The starting design is an 83-residue minibinder that lays two helices against its target, an elongation factor EFG domain-containing protein from Ecdysozoa.

Target: MGKWQVLEPIMNVEVSCPSEYQGELIGQVSRRNGVLISTDDSNNWFTINAEVPLNDMFGFATELRSSTQGKGDYTMEYCRYSPARADLTQHLIEQYNQQLEANRLMKKKNK

Starting design: HHHHDEEELEELIELITLTQEYYARQAQEQLNRLQRLLREAKASGASPEEIRFLQAQVEDYESQLAFMIRWHEEKMKQLRAQQ

Modelled complex:
């Protein structure tokens, strides 16, 4: 068994708000490990297209509305699976190895 | 006819599932905490604004947790179908 890649879902997130809040939007997306794909600032509306881990999106809707006085909004759709953070990967592999001591994996490899 | 392919796919699915279960557990724990805070706020006569904010957080966590679980199940079915 080689070195396994632990994966987590990445979402394509589109966030918008009045342009006066653009700093808050950029900050919130960045703090949630988002990767900015594109931005648009036209007609006093600021829009971000970003890729954000699904697991980092918890609480985002409430934070966005609070920091933009209810005017920010977002949508998200599936983008891809991506490697999880290294520290999480190590933790989960250690949990999986503990399950191997219970011979669960050996039963699955039974011919 | 390749015996290892099915076992390796199931091992991969188990690792992805461990990741999902970890995050689902973290989200469920936070949801439980928010629900407790909401109950305490109502019992102590907190302001309507505080109650609405806590309720919004509860609803946000509920929706995202349900989405995460359903999405994982659908994607694992898709992965198995590609076998």

The binder's first helix runs past the target's W4, V6, L88, L92 and Y96. Its second covers target F58 and T62, along with a largely hydrophobic patch formed by M11, L54, M76, Y78 and Y81. All structures and outcomes here come from computer prediction, and none has been measured. Each variant is built on, and compared with, the best design so far, called the template.

## Positions 14 and 23

Binder E14 grazes target Y96, while binder Y23 hydrogen-bonds to target E8 and touches N55 and L88. What follows from swapping E to L at position 14 and Y to H at position 23?

The variant ranks higher and becomes the template. L14 packs against target Y96, H23 keeps only N55, and binder D60 picks up target G59 and A61. Leucine plausibly suits an aromatic neighbor better than glutamate does, though either swap could be responsible.

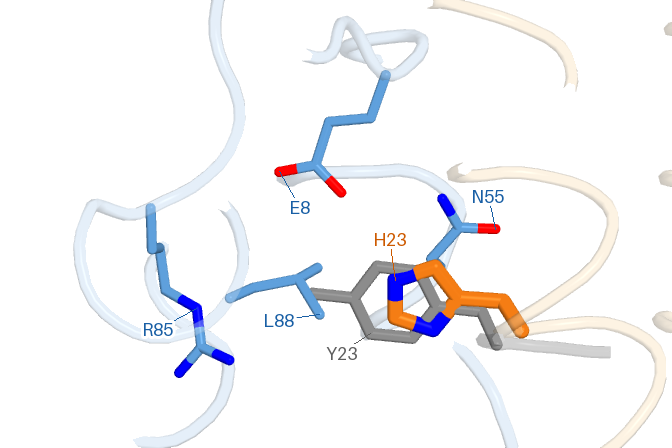
Y to H at position 23 near target E8, N55 and L88, with the old side chain gray, the new one orange and target residues blue. Each close-up shows one of several predicted models, with close polar atoms joined by dashes; only those that persist from model to model count as bonds in the text.

## Positions 64 and 75

Binder Q64 hydrogen-bonds to the backbone of target L54 and touches F58; binder K75 rests on target Y81. How do Q to I at position 64 and K to M at position 75 fare?

Predicted affinity falls, and the model cannot place the binder reliably. Both swaps remove polar groups, and isoleucine cannot supply glutamine's hydrogen bond, but their effects are not separable.

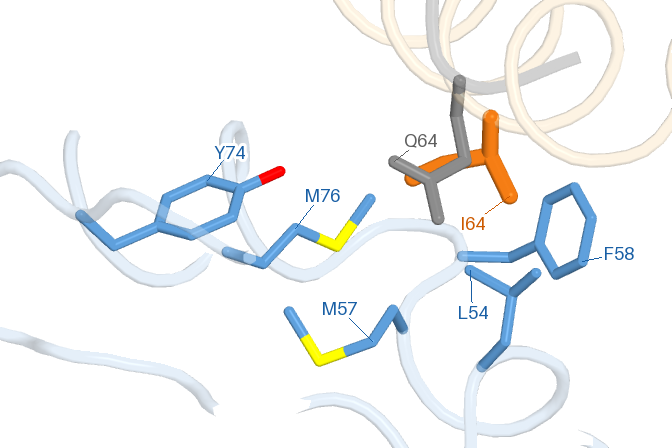
Q to I at position 64, with target L54, M57 and F58.

## Position 75

With target Y81 next to the binder's lysine, what does K to W at position 75 do alone?

The variant ranks far lower, with no dependable pose. Lysine can lay its slender chain on a ring while its charge stays in water; a rigid, uncharged tryptophan may manage neither here.

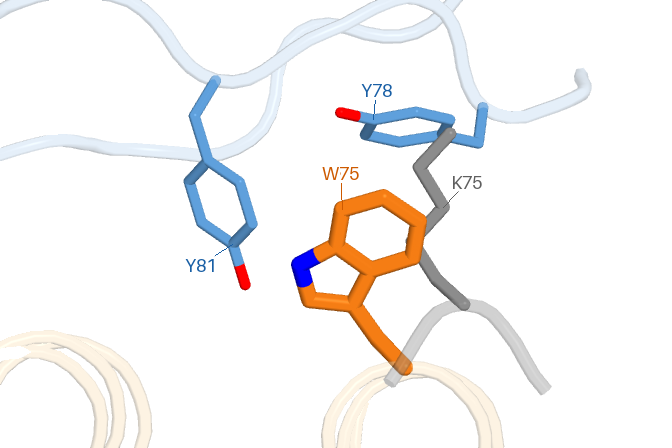
K to W at position 75, beside target Y78 and Y81.

## Positions 64 and 67

Binder Q64 meets target L54 and F58, and binder F67 sits against target M11, L54 and M76. What comes of Q to H at position 64 with F to H at position 67?

The modelled interaction gets much weaker, and its geometry becomes uncertain. A polar ring probably suits those three greasy side chains poorly, although position 64 may contribute.

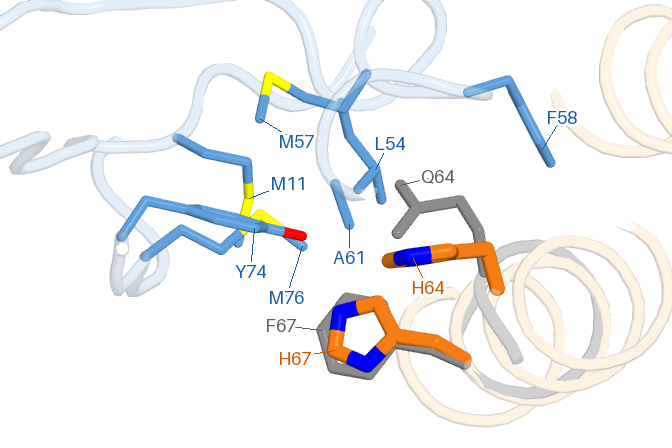
Q to H at position 64 and F to H at position 67, overlaid on the earlier pose near target M11, L54, F58 and M76.

## Positions 18 and 19

Binder L18 leans on target Y96. Binder T19 touches target L7 and E8, hydrogen-bonding to the L7 backbone. Where do L to T at position 18 and T to Q at position 19 lead?

Predicted affinity drops sharply, and no clear pose emerges. Threonine offers Y96 less hydrophobic surface, and glutamine may be too long to reproduce the backbone bond.

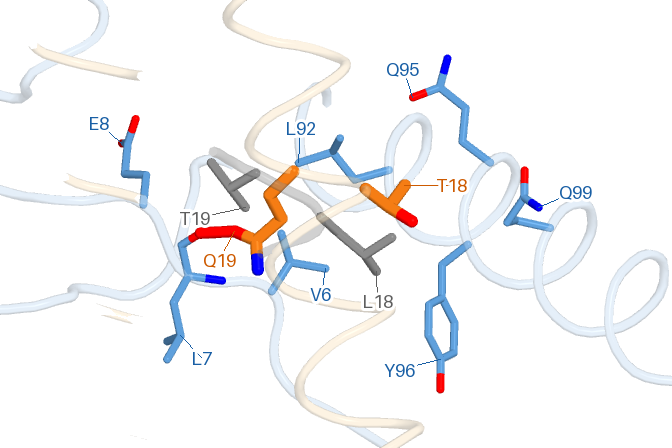
L to T at position 18 and T to Q at position 19, with target L7, E8 and Y96.

## Positions 53 and 57

Binder F53 and Q57 both contact target T62. What happens with F to H at position 53 and Q to L at position 57?

This variant ranks better, so both swaps carry forward. H53 only brushes target T62 and S66, L57 packs on T62, and binder E11 now reaches target W4. Leucine may suit threonine's methyl group while histidine tolerates the exposed edge, but neither is tested alone.

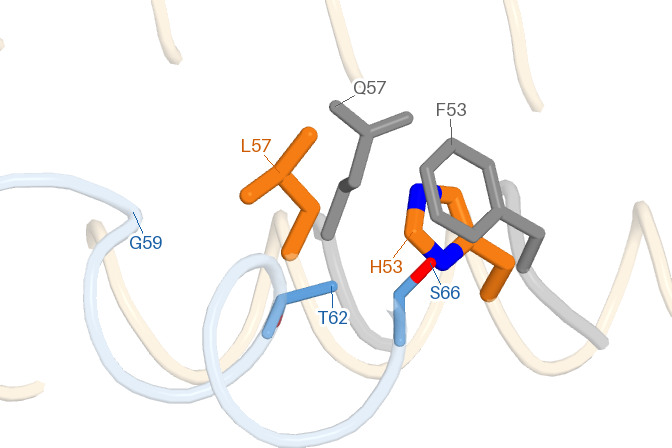
F to H at position 53 and Q to L at position 57, near target T62 and S66.

## Position 15

Binder L15 lies against target W4 and V6. What is the effect of L to M at position 15?

The modelled interaction gets stronger, making this the template. M15 keeps both contacts, adds target Q5 and forms a backbone-to-backbone hydrogen bond with L7, while binder E11 leaves W4. The flexible, unbranched side chain likely lets the two backbones settle closer.

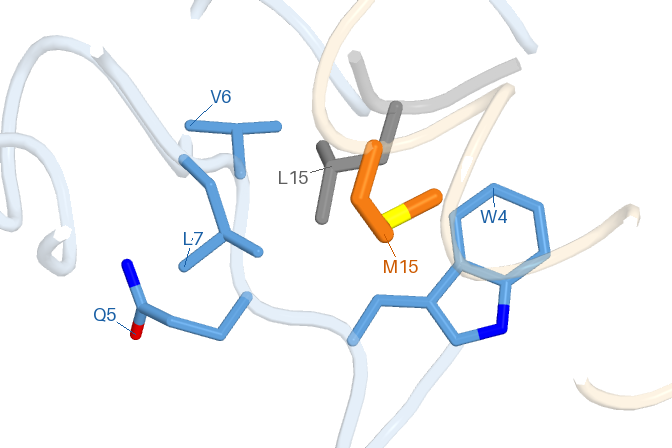
L to M at position 15 beside target W4, Q5, V6 and L7, with the old binder overlaid on the new pose.

## Positions 16 and 27

Binder I16 contacts target L7 and Y81, and binder A27 touches target F58. How does the design respond to I to Y at position 16 and A to V at position 27?

It ranks much worse, without a trustworthy pose. Both swaps add bulk where the surfaces already meet, so crowding at either site is plausible.

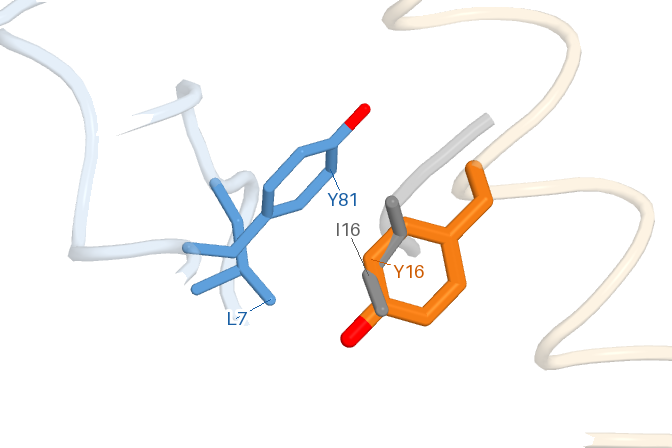
I to Y at position 16, with target L7 and Y81.

## Positions 67 and 76

Binder F67 covers target M11, L54 and M76, while the binder's own M76 skims target Y81. What do F to R at position 67 and M to I at position 76 bring?

Predicted affinity falls steeply, and the binder's placement is unresolved. Arginine's charge among hydrophobic residues is the likelier cause, though the second swap cannot be excluded.

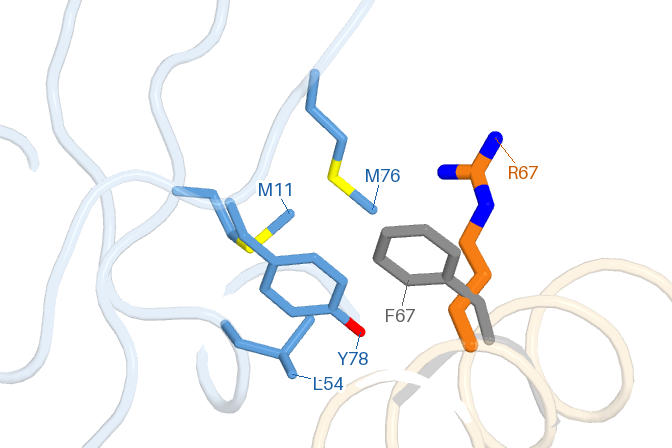
F to R at position 67, facing target M11, L54 and M76.

## Positions 11 and 64

Binder E11 has no lasting target contact, and binder Q64 touches target F58. What results from E to H at position 11 and Q to G at position 64?

Predicted affinity rises, and the template takes both swaps. H11 packs against target G2, K3 and W4, hydrogen-bonding to the backbone of the first two. G64 scarcely reaches F58 and binder L65 loses it, but binder H23 gains a hydrogen bond to target N55. The new contacts suggest histidine helps, although glycine might also relieve crowding.

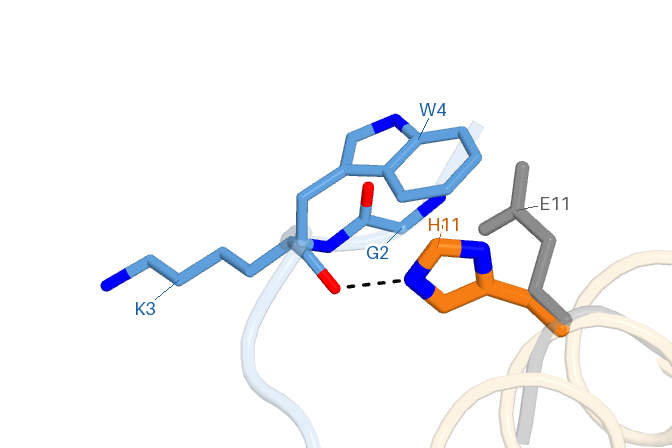
E to H at position 11, alongside target G2, K3 and W4.

## Positions 8 and 22

Binder E8 makes no consistent contact, whereas binder Y22 rests on target L88 and L92. How do E to N at position 8 and Y to K at position 22 compare with the template?

The variant ranks lower. N8 grazes target W4 and K22 still touches both leucines, but binder H23 loses its bond to target N55. Lysine probably covers the leucines less well than a ring does.

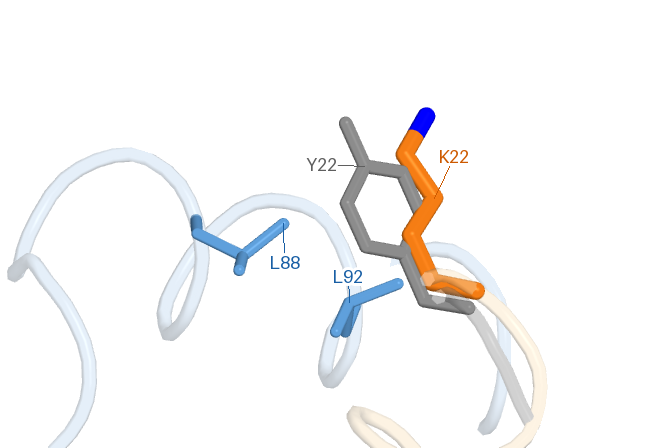
Y to K at position 22, with target L88 and L92.

## Positions 12 and 60

Binder L12 just reaches target L7. Binder D60 touches target G59 and hydrogen-bonds to the A61 and T62 backbone and the T62 side chain. What about L to M at position 12 and D to E at position 60?

The modelled interaction gets weaker. M12 remains marginal, and E60 bonds to more backbone, from target G59 through T62. However, binder A56 loses its bond to T62, and binder H11 loses target K3. The longer acid may shift the binder, so additional bonds at one site need not help overall.

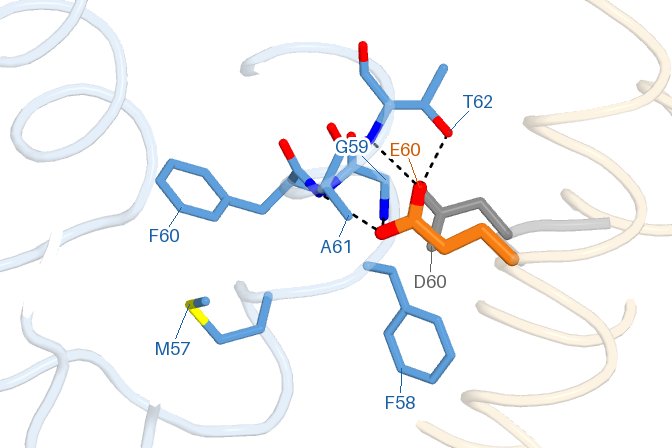
D to E at position 60, near target G59, F60, A61 and T62.

## Positions 25 and 61

Binder R25 brushes target Q95, and binder Y61 packs against target F58 and G59. What follows R to L at position 25 and Y to P at position 61?

The variant ranks far worse and has no reliable pose. Proline is the natural suspect, since it removes the aromatic ring and tends to disrupt helices.

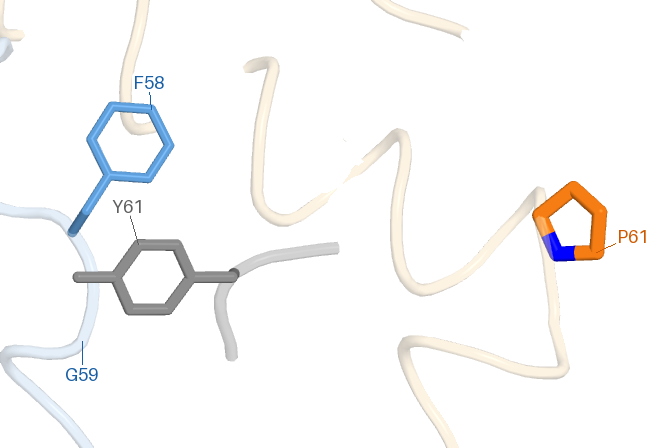
Y to P at position 61, overlaid on the earlier pose by target F58 and G59.

## Position 68

Binder M68 reaches target N55 and F58. What does M to T at position 68 change?

Predicted affinity falls. T68 touches target L54 instead, and the first helix's contacts shift, losing target K3 and gaining L92. Threonine seems too short to do methionine's job.

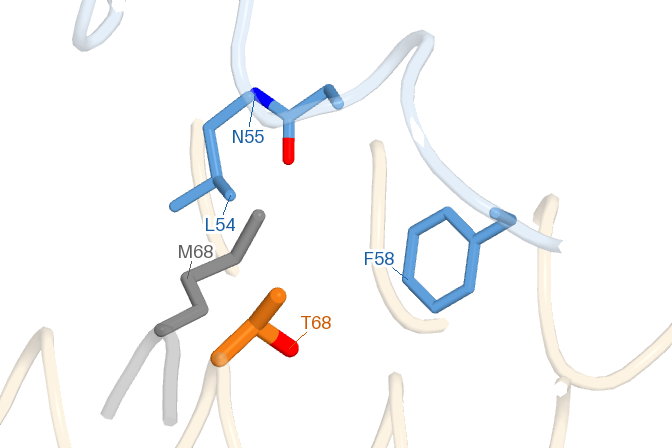
M to T at position 68, with target L54, N55 and F58.

## Positions 57 and 61

Binder L57 meets target T62, and binder Y61 spans target F58 and G59. How do L to M at position 57 and Y to H at position 61 turn out?

The design ranks much lower. M57 retains T62, but H61 touches only F58, and binder H11 loses target K3. The smaller ring may cover too little, though these modest contact changes hardly explain so large a drop.

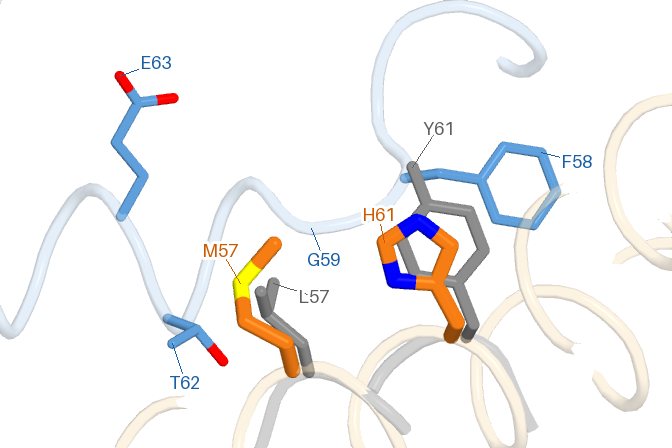
L to M at position 57 and Y to H at position 61, near target F58, G59 and T62.

## Positions 23 and 71

Binder H23 hydrogen-bonds to target N55, and binder W71 contacts target L54 and Y78. What comes of H to T at position 23 and W to M at position 71?

Predicted affinity is essentially unchanged, and the template stays. T23 preserves the bond and adds target F58, while M71 adds target P9 and M11. Both may be adequate substitutes, or their effects may cancel.

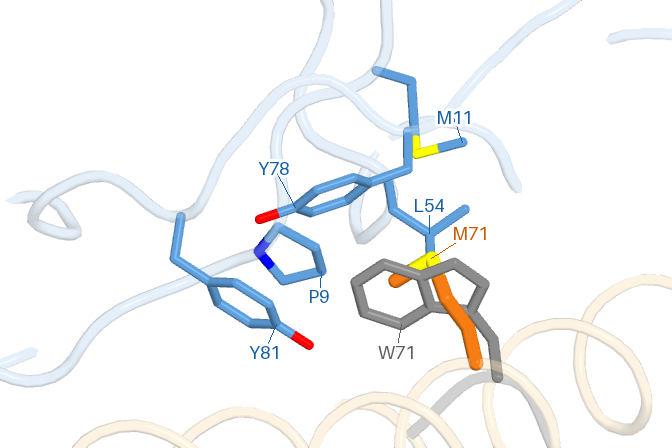
W to M at position 71, among target P9, M11, L54 and Y78.

## Positions 12 and 61

Binder L12 skims target L7, while binder Y61 lies on target F58 and G59. Where do L to I at position 12 and Y to K at position 61 leave the design?

The modelled interaction weakens greatly, with no settled pose. Every variant replacing Y61 has dropped sharply, which points to the tyrosine, although each includes a second swap.

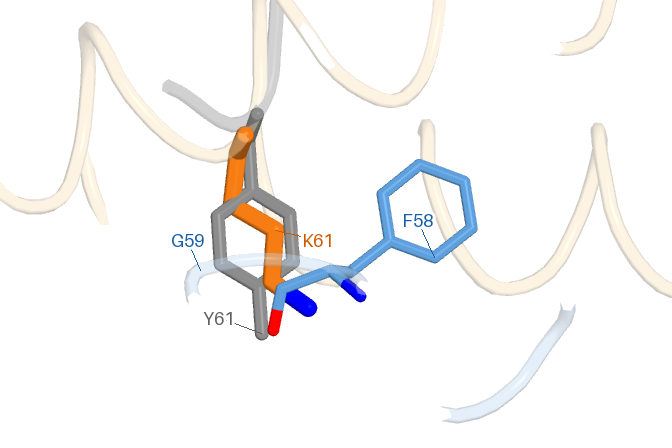
Y to K at position 61, overlaid on the earlier pose beside target F58 and G59.

## Position 67

Binder F67 currently packs against target L54 and M76. What does F to D at position 67 do by itself?

The variant ranks far lower. D67 holds no stable contact, and distant contacts with target K3 and W4 are lost too. Like the histidine and arginine variants, this suggests the patch needs a hydrophobic partner.

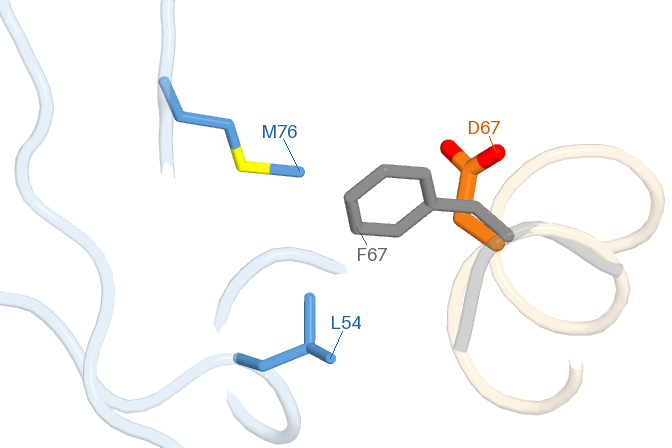
F to D at position 67, facing target L54 and M76.

## Position 71

Binder W71 sits against target L54 and Y78. What happens with W to L at position 71?

Predicted affinity rises, and the swap is kept. L71 contacts target P9 and Y78, while binder F67 regains target M11 and binder M68 reaches L54. A smaller residue may let its neighbors settle in. Methionine allowed the same contacts without a net gain, so leucine's shape, or the earlier accompanying swap, may also matter.

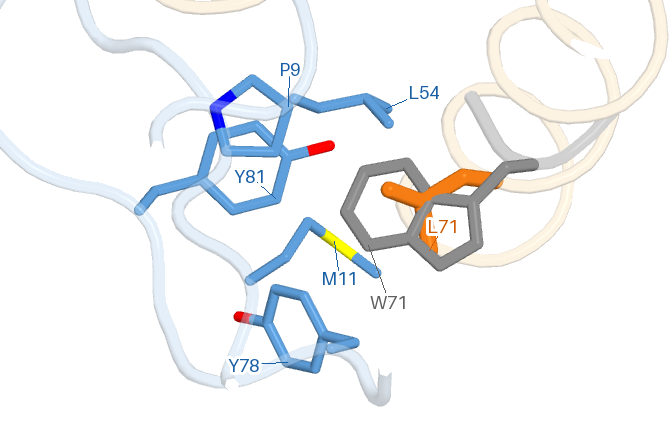
W to L at position 71, with target P9, M11, L54 and Y78.

## What this target wants

That variant is the best overall, ranking far above the start with a confidently predicted interface.

Final design: HHHHDEEELEHLILMITLTQEYHARQAQEQLNRLQRLLREAKASGASPEEIRHLQALVEDYESGLAFMIRLHEEKMKQLRAQQ

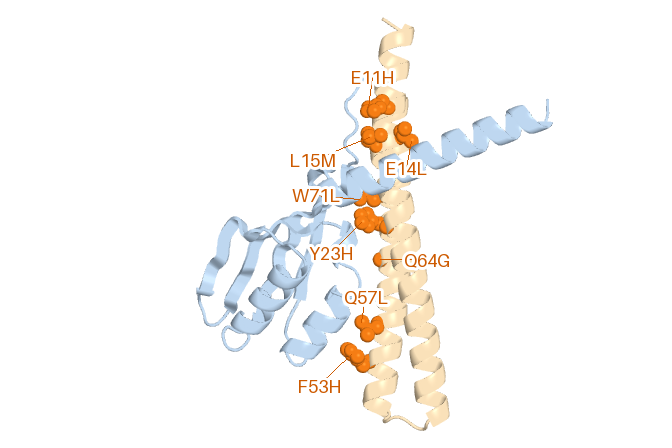
The final complex, with the target pale blue, the binder pale orange and side chains that differ from the start as orange spheres.

On the binder's first helix, the predictions favor flexible methionine at 15, along target W4 to L7. Paired swaps also support histidine at 11 for the target K3 backbone, leucines at 14 and 18 for Y96, threonine at 19 for the L7 backbone, and tyrosine at 22 for L88 and L92.

On the second helix, they favor phenylalanine at 67, methionine at 68 and leucine at 71 over the hydrophobic patch around target L54, with lysine at 75 against Y81. Less directly, they support tyrosine at 61 on target F58 and G59, with leucine at 57 and a short acid at 60 beside T62.

The predictions argue against polar or charged residues at binder position 67, a short side chain at 68, tryptophan at 75, losing the tyrosine at 61, and adding bulk at 16 and 27 together.